User: The target is an XRE-family HTH domain DNA-binding transcriptional regulator from Lachnospiraceae.

Target sequence: MDIFEVFVDMQATGDKIKQLRKQNHYKVFDLANALGLESEQAIYKWQRGQCLPNADNLVRLSILFGCHIDDILVHNMTAGEDESPLLPLCA

Starting antibody Fv, numbered sequentially along each chain: VH: EVQLVQSGAEVKKPGASVKVSCEASGYTFGEYGMNWVRQATGQGPEWMGWMLLAVGLQGYAQKFQGRVTLTGDTSISTAYMELSSLRSEDTAVYYCARQLEDVYSLQRQGLGLWGRGTLVTVSS VL: DIVMTQSPSILSASVGDRVTITCRASQTYGDYLAWYQQKPAEAPKLLIYKASTLHSGVPSRFSGSGSGTEFTLTISSLQPDDFGIYYCQQYGRVLSNFGQGTKVEIK

Computed backbone of the complex, before any changes:
Amino acid sequence: MDIFEVFVDMQATGDKIKQLRKQNHYKVFDLANALGLESEQAIYKWQRGQCLPNADNLVRLSILFGCHIDDILVHNMTAGEDESPLLPLCA
Amino acid sequence: EVQLVQSGAEVKKPGASVKVSCEASGYTFGEYGMNWVRQATGQGPEWMGWMLLAVGLQGYAQKFQGRVTLTGDTSISTAYMELSSLRSEDTAVYYCARQLEDVYSLQRQGLGLWGRGTLVTVSS
Amino acid sequence: DIVMTQSPSILSASVGDRVTITCRASQTYGDYLAWYQQKPAEAPKLLIYKASTLHSGVPSRFSGSGSGTEFTLTISSLQPDDFGIYYCQQYGRVLSNFGQGTKVEIK
């Protein structure tokens, strides 16, 4: 039985977040402030592909960038393995 | 029908704080960005900040960062702007102004709905 | 921060004239630009948003154009009701700034 797996490509998603931020003329500081983050570190971690924004922050990013969440998340589809990996989340 | 009703004029001493209210009617409060803009006599408007309450987003102009706090109470459809450590230079008319677009829109639009303004006078 | 600079500061014109007001941004930020008219003792009134979209109820003699760092408001045939102060605004969901204004006087 073929099972399709869909993975979030964390590095490509991070690159997209950086691209969308620059396109909307947000400094990292301004974006962190708008999201109510304690520091800029979460945004840098997202952009480097170390972790994903949590669901609430994906919604907030979609609003700040004026796009859908599917425009932020980059995914790949492959013919499958036995289970999907857990994705690391940060703020 | 759709309107913003602001609190009345205030006179404050330097060092005090002021809290201006803006009661919304005719639409779903919190789903539209509420902006605060002030204007001193003979001057252009000065954007102070913005709040989108439904999703917990906000932003402040750098000039006011640390002195201005924007809040809202959905139970009474009212937005608040609090400005602390008042100086004579803070004497101005303070407006609430709603964005045309709601939180679900992808396109950014201008400030289409304005309150009548609240005069805040800061004098010793 | 993006600084919005309007020109001219004061514009004197006759009824029926075509008038143009310019707004320049200190750097490119997109085309989220609005124009407002303000009359004495009133709140600003939205005329144009997204550089060129006419707000509902605004007379068609008003138009907006431009992109990048330079934007214009045009009144094709100035009417007596059009005198007042015009402001541009760059708007975003996080940060916004207004121009300092252009006063339009009827000769």

Model: Every structure and every effect on binding here is a computed prediction, not a measurement.

User: The first trial combines heavy-chain L57I with light-chain R93S and V94S. Heavy-chain L57 rests against target L35, R60, I63 and L64, while the light-chain pair contacts target I63 and Y26. Would these mutations help or hurt?

Model: Hurt, and badly, by prediction. No reliable binding pose emerges, so contacts cannot show which mutation is responsible. The starting design remains the current lead.

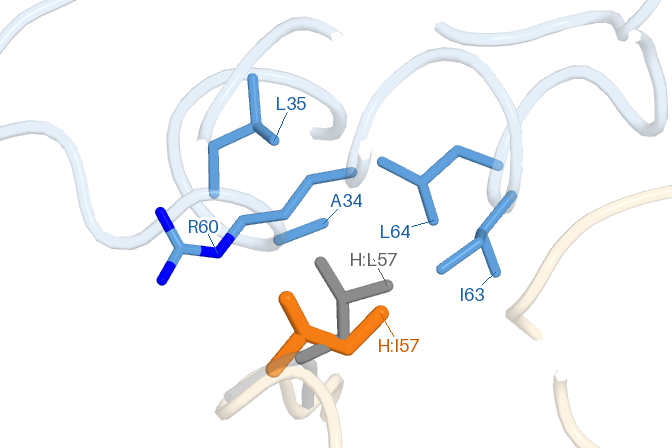
Heavy-chain L57I is overlaid on the earlier pose, with the old side chain gray, the new one orange, and target A34, L35, R60, I63 and L64 blue. These views use one predicted model apiece and draw its polar contacts as dashes; the description keeps to bonds found in a majority of the models.

User: Next come heavy-chain L57T, L106W and R108Y with light-chain R93A. Besides the contacts already described, heavy-chain L106 touches target C67 and H68, and heavy-chain R108 hydrogen-bonds to target N24. Is the interaction likely to be reinforced?

Model: No, it is predicted to be severely undermined, and the antibody's placement becomes uncertain. Disturbing several anchors together may be too much.

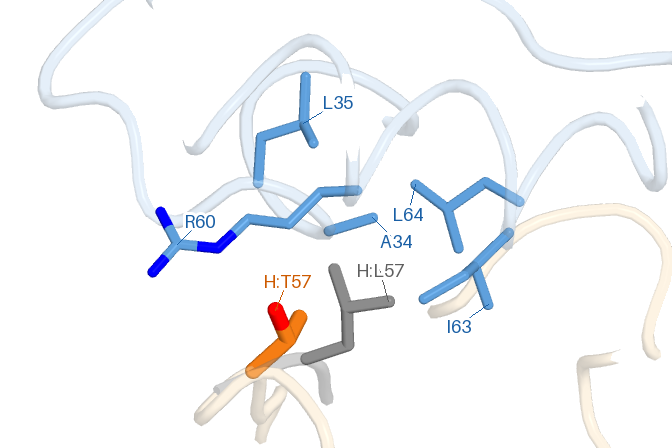
Heavy-chain L57T is shown with target L35, R60, I63 and L64.

User: What would you expect from heavy-chain L57V, at that same nonpolar patch, with light-chain T28R? The threonine's backbone hydrogen-bonds to target H25.

Model: Expect much weaker binding, with no dependable pose. Valine may lack leucine's reach, though the new arginine could also be responsible.

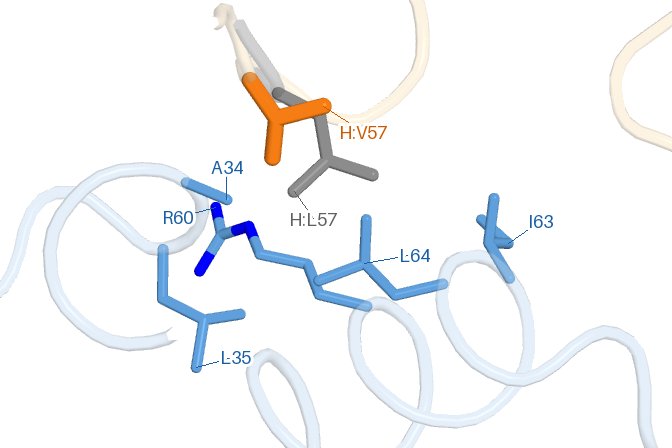
Heavy-chain L57V is overlaid on the earlier pose beside target L35, R60, I63 and L64.

User: Could heavy-chain Q58N and R108P with light-chain Y29I boost binding? The glutamine grazes target N33 and A34, the arginine bonds to target N24, and the tyrosine lies against target H25.

Model: No, predicted binding drops sharply, leaving no trustworthy pose. Proline cannot donate arginine's hydrogen bond and may distort CDR-H3, while isoleucine offers the histidine no aromatic ring.

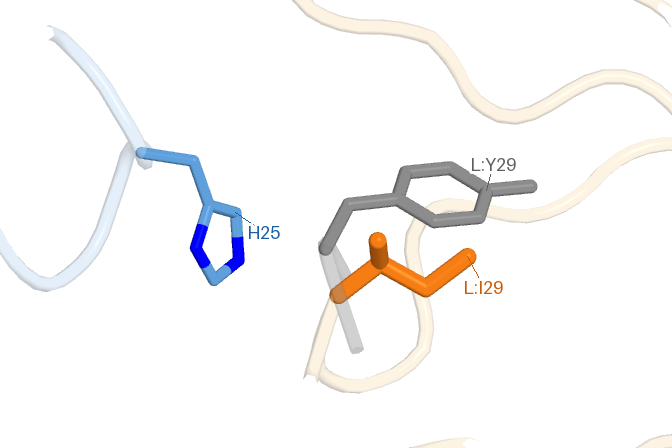
Light-chain Y29I is shown with target H25.

User: Are heavy-chain L52F and light-chain T28Y and Y29E likely to make the antibody stickier? The leucine just reaches target I63, and both light-chain residues contact target H25.

Model: No, predicted binding is about unchanged, so the current lead stays. Heavy-chain F52 and W50 now settle against target I63 and L64, respectively. Both contacts with target H25 survive, suggesting that it does not strictly need a ring at light-chain 29.

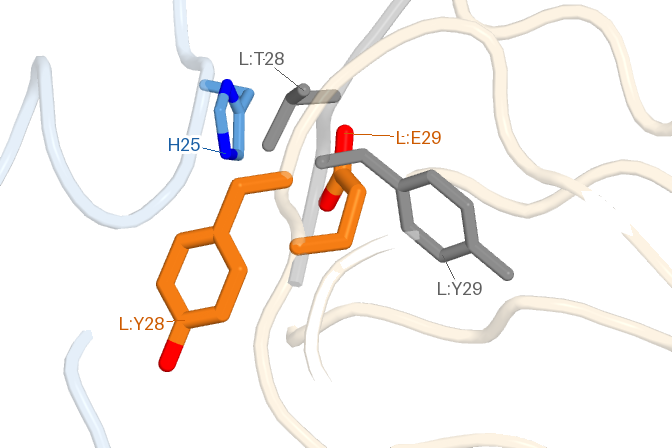
Light-chain Y29E and T28Y are shown with target H25.

User: Would heavy-chain L57I and R108L with light-chain Y29I and L95N help or hurt? The old residues meet the target's L35 patch, N24, H25 and, faintly, D30, in that order.

Model: Hurt greatly, the prediction says, and no pose is convincing. Every replacement of heavy-chain L57 so far branches near the backbone and may fit poorly, but none appears alone.

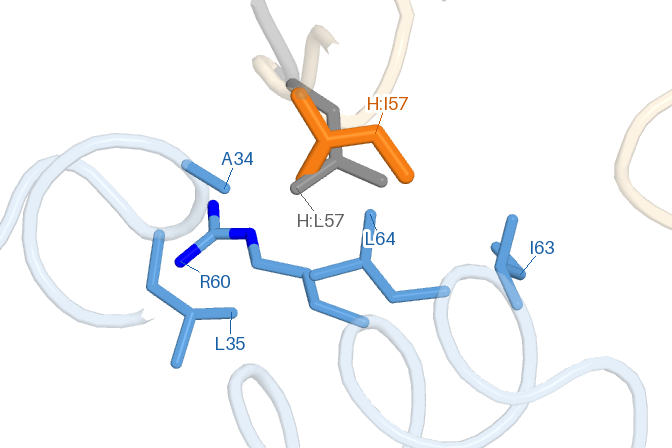
Heavy-chain L57I is shown with target A34, L35, R60, I63 and L64.

User: Are heavy-chain V55Y and L106Y with light-chain Y29F and G30D likely to reinforce the interaction? On the target, the valine contacts R60 and I63, the leucine C67 and H68, and the tyrosine H25. The glycine has no steady partner.

Model: No, the modelled interaction stays about as it is, and so does the current lead. Heavy-chain Y55 adds target V59, heavy-chain Y106 hydrogen-bonds to target H68, and light-chain D30 brushes target N24. These added contacts do not explain the level result.

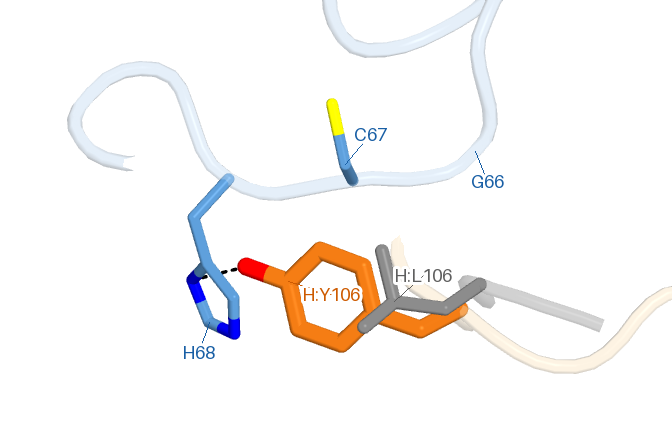
Heavy-chain L106Y is shown with target G66, C67 and H68.

User: What would you expect from heavy-chain V55D and Q58V? The old valine sits on target I63 with a backbone bond to target R60, and the glutamine skims target N33 and A34.

Model: Expect far weaker binding, with no credible pose. Despite the nearby arginine, burying aspartate's charge against target I63 could be costly, though the other mutation may contribute.

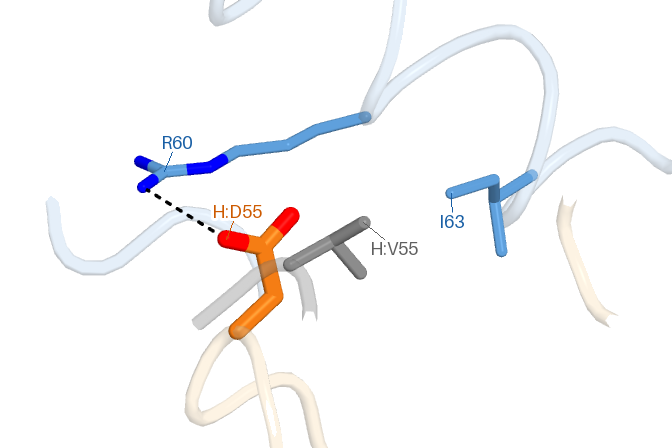
Heavy-chain V55D is shown with target R60 and I63.

User: Could heavy-chain L106I with light-chain R93Q and V94I boost binding? The leucine touches target C67 and H68, the arginine leans on target I63 and bonds to its backbone, and the valine touches target Y26.

Model: Yes, predicted binding improves, and this becomes the current lead. Light-chain I94 spans target Y26, D30, L31 and A34, light-chain Q93 bonds to the backbone of target N24, and heavy-chain I106 meets target G66 and H68. The extra carbon at light-chain 94 plausibly fills space along the helix, though its share is not isolated.

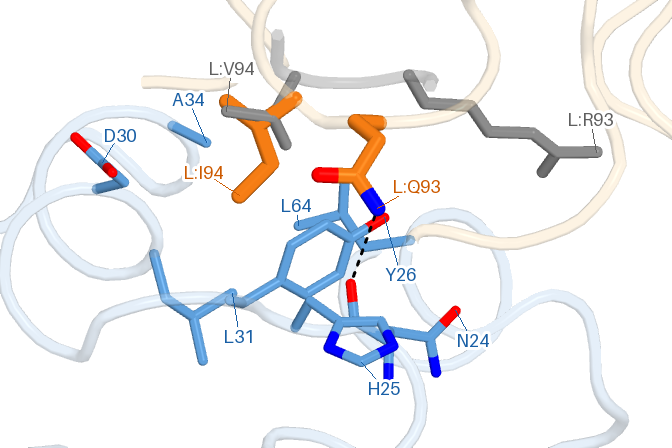
Light-chain V94I and R93Q are shown with target N24, Y26, D30, L31 and A34.

User: Are heavy-chain G56D, Q58T and I106L with light-chain I94P likely to make it stickier? Both isoleucines make the contacts just described, the glycine grazes target A34 and R60, and the glutamine grazes target N33 and A34.

Model: No, it is predicted to be far less sticky, without a reliable pose. Proline may bend CDR-L3 and sacrifice its packing, or the new charge may be poorly accommodated.

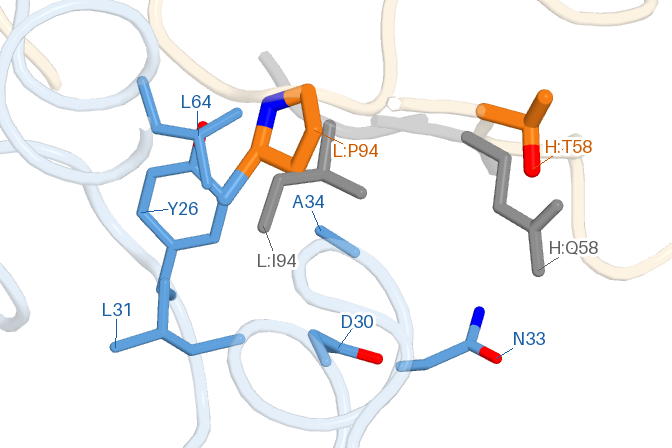
Light-chain I94P and heavy-chain Q58T are shown with target Y26, D30, L31, N33 and A34.

User: Would heavy-chain G56A and light-chain L95Y help or hurt? The glycine only skims target A34 and R60, as the leucine does target D30.

Model: Neither, really, by prediction, so the current lead holds. The alanine stays marginal, while the tyrosine rests on target D30 and hydrogen-bonds to it. That bond may merely replace one with water.

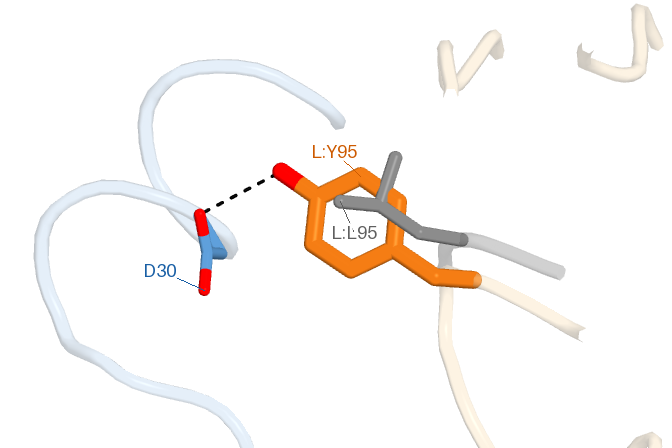
Light-chain L95Y is shown with target D30.

User: What would you expect from heavy-chain G56W and Q58Y with light-chain T28L and Q93V? The heavy-chain residues make glancing contacts around target A34, the threonine's backbone bonds to target H25, and light-chain Q93 bonds to the backbone of target N24.

Model: Expect weaker binding. Light-chain V93 trades that bond for packing against target L64, light-chain L28 keeps its backbone bond, and heavy-chain I106 adds target C67. Both new aromatics hardly engage the target, so their bulk may offer little to offset the lost bond.

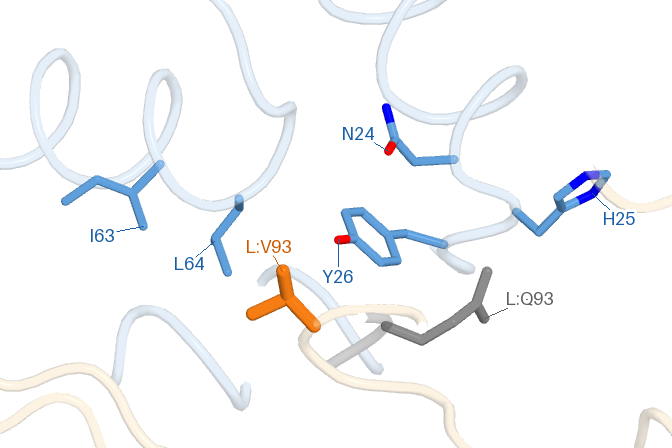
Light-chain Q93V is shown with target N24, H25, Y26, I63 and L64.

User: Could heavy-chain G56L, E101N and V103F with light-chain G92L boost binding? Heavy-chain G56 grazes target A34 and R60, the glutamate has no steady contact, the valine touches target I63, and light-chain G92 brushes target Y26.

Model: Yes, computed binding rises, making this the current lead. Heavy-chain L56 forms a backbone bond to target R60, heavy-chain F103 stays on target I63, heavy-chain I106 gains target C67, and light-chain L92 meets target H25. Light-chain Q93 loses its bond to target N24, and light-chain I94 leaves target L31. Replacing flexible glycines may steady both loops enough to outweigh those losses.

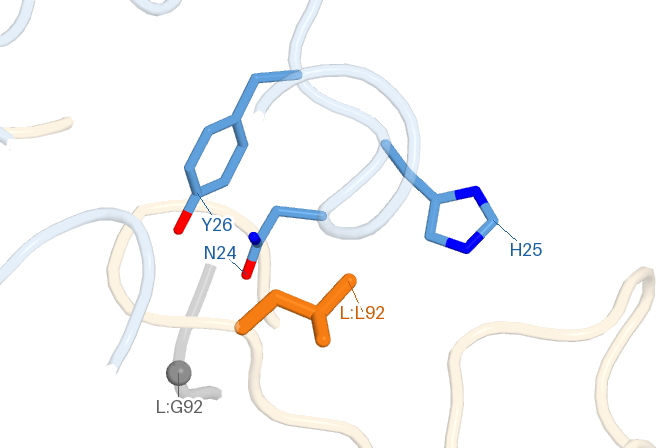
Light-chain G92L is shown with target N24, H25 and Y26.

User: Are heavy-chain L56G and I106L with light-chain Q93R and I94V likely to make it stickier? In order, their present target partners are R60, the G66 to H68 stretch, the I63 backbone, and the Y26, D30 and A34 patch.

Model: No, it is expected to be much less sticky. Heavy-chain G56 loses the backbone bond, and heavy-chain L106 loses target G66. Light-chain R93 lies against target N24 and Y26, while light-chain V94 touches target Y26 and L64. A looser CDR-H2 and less coverage of the helix could both matter.

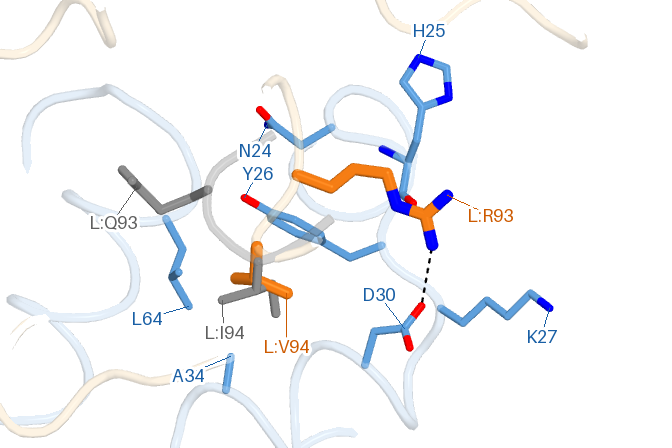
Light-chain Q93R and I94V are shown near target N24, Y26, D30, A34 and L64, with the old binder overlaid on the new pose.

User: Would heavy-chain V55W and I106L help or hurt? The valine contacts target R60 and I63, and the isoleucine target G66, C67 and H68.

Model: Help, according to the prediction, and this becomes the current lead. Heavy-chain W55 keeps the backbone bond and covers target V59, R60 and I63, while heavy-chain L106 gives up target G66. The broad indole ring may suit this helix face, although tyrosine here brings no gain in an earlier combination.

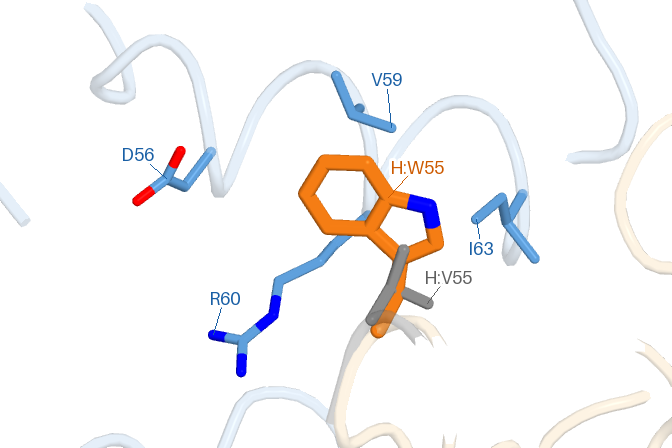
Heavy-chain V55W is shown with target D56, V59, R60 and I63.

User: Are heavy-chain W55V and light-chain Q93H likely to reinforce the interaction? The tryptophan covers that helix face, and the glutamine now only brushes target Y26, I63 and L64.

Model: No, it is predicted to be undermined. Light-chain H93 touches target I63 and L64 and bonds to the former's backbone, but heavy-chain V55 retains only its backbone bond and packing against target I63. This supports a role for tryptophan without isolating it.

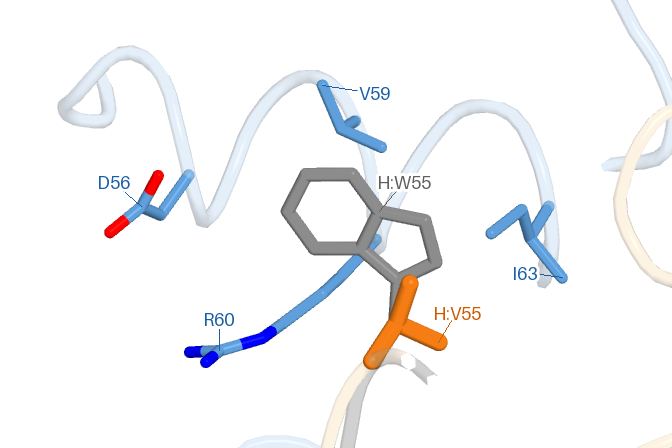
Heavy-chain W55V is shown with target D56, V59, R60 and I63.

User: What would you expect from heavy-chain F103Y and L106I with light-chain T28G and L95I? The phenylalanine touches target I63, heavy-chain L106 touches target C67 and H68, and the light-chain residues graze target H25 and D30, respectively.

Model: Expect stronger binding, so this becomes the current lead. Heavy-chain Y103 stays on target I63, heavy-chain I106 regains target G66, light-chain G28 makes a backbone bond to target H25, and light-chain I95 meets target Y26. Several small improvements in fit may add up.

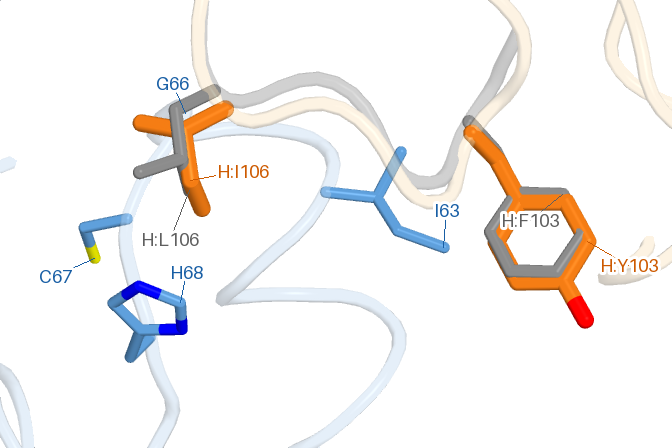
Heavy-chain L106I and F103Y are shown with target I63, G66, C67 and H68.

User: Which design is best overall?

Model: That last lead, whose predicted binding is far better than the start's, with a confidently modelled interface. It carries heavy-chain V55W, G56L, E101N, V103Y and L106I, and light-chain T28G, G92L, R93Q, V94I and L95I.

Final sequence: VH: EVQLVQSGAEVKKPGASVKVSCEASGYTFGEYGMNWVRQATGQGPEWMGWMLLAWLLQGYAQKFQGRVTLTGDTSISTAYMELSSLRSEDTAVYYCARQLNDYYSIQRQGLGLWGRGTLVTVSS VL: DIVMTQSPSILSASVGDRVTITCRASQGYGDYLAWYQQKPAEAPKLLIYKASTLHSGVPSRFSGSGSGTEFTLTISSLQPDDFGIYYCQQYLQIISNFGQGTKVEIK

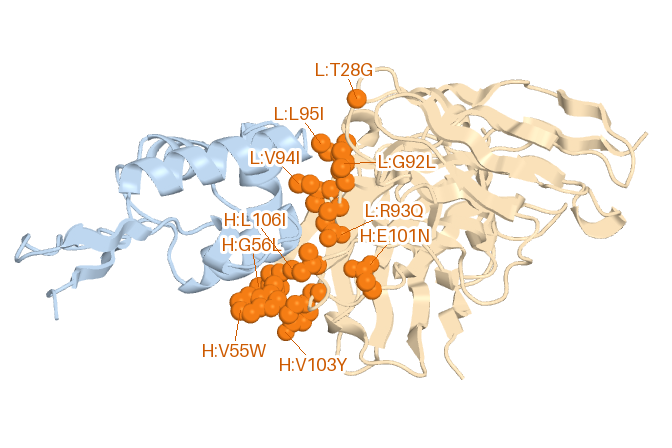
The final complex shows the target in pale blue and the binder in pale orange, with side chains that differ from the start as orange spheres.

User: What does this target want from a binder?

Model: The predictions favor nonpolar cover for the target helix bearing V59, R60, I63 and L64. Heavy-chain aromatics W50, W55 and Y103 and leucines L52 and L57 supply it, while the backbones of heavy-chain 55 and 56 bond to target R60. Aliphatic heavy-chain I106 follows target G66 to H68, and heavy-chain R108 hydrogen-bonds to target N24, Y26 and the backbones of L64 and F65.

They also favor surrounding target H25 with light-chain I2, Y29, L92 and the G28 backbone. Branched light-chain I94 and I95 cover target Y26, with the former reaching target D30 and A34.

They disfavor combinations that replace heavy-chain L57 or R108, put aspartate at heavy-chain 55 or 56, or put proline at light-chain 94. Because every trial changes several residues, each single-position preference remains an inference.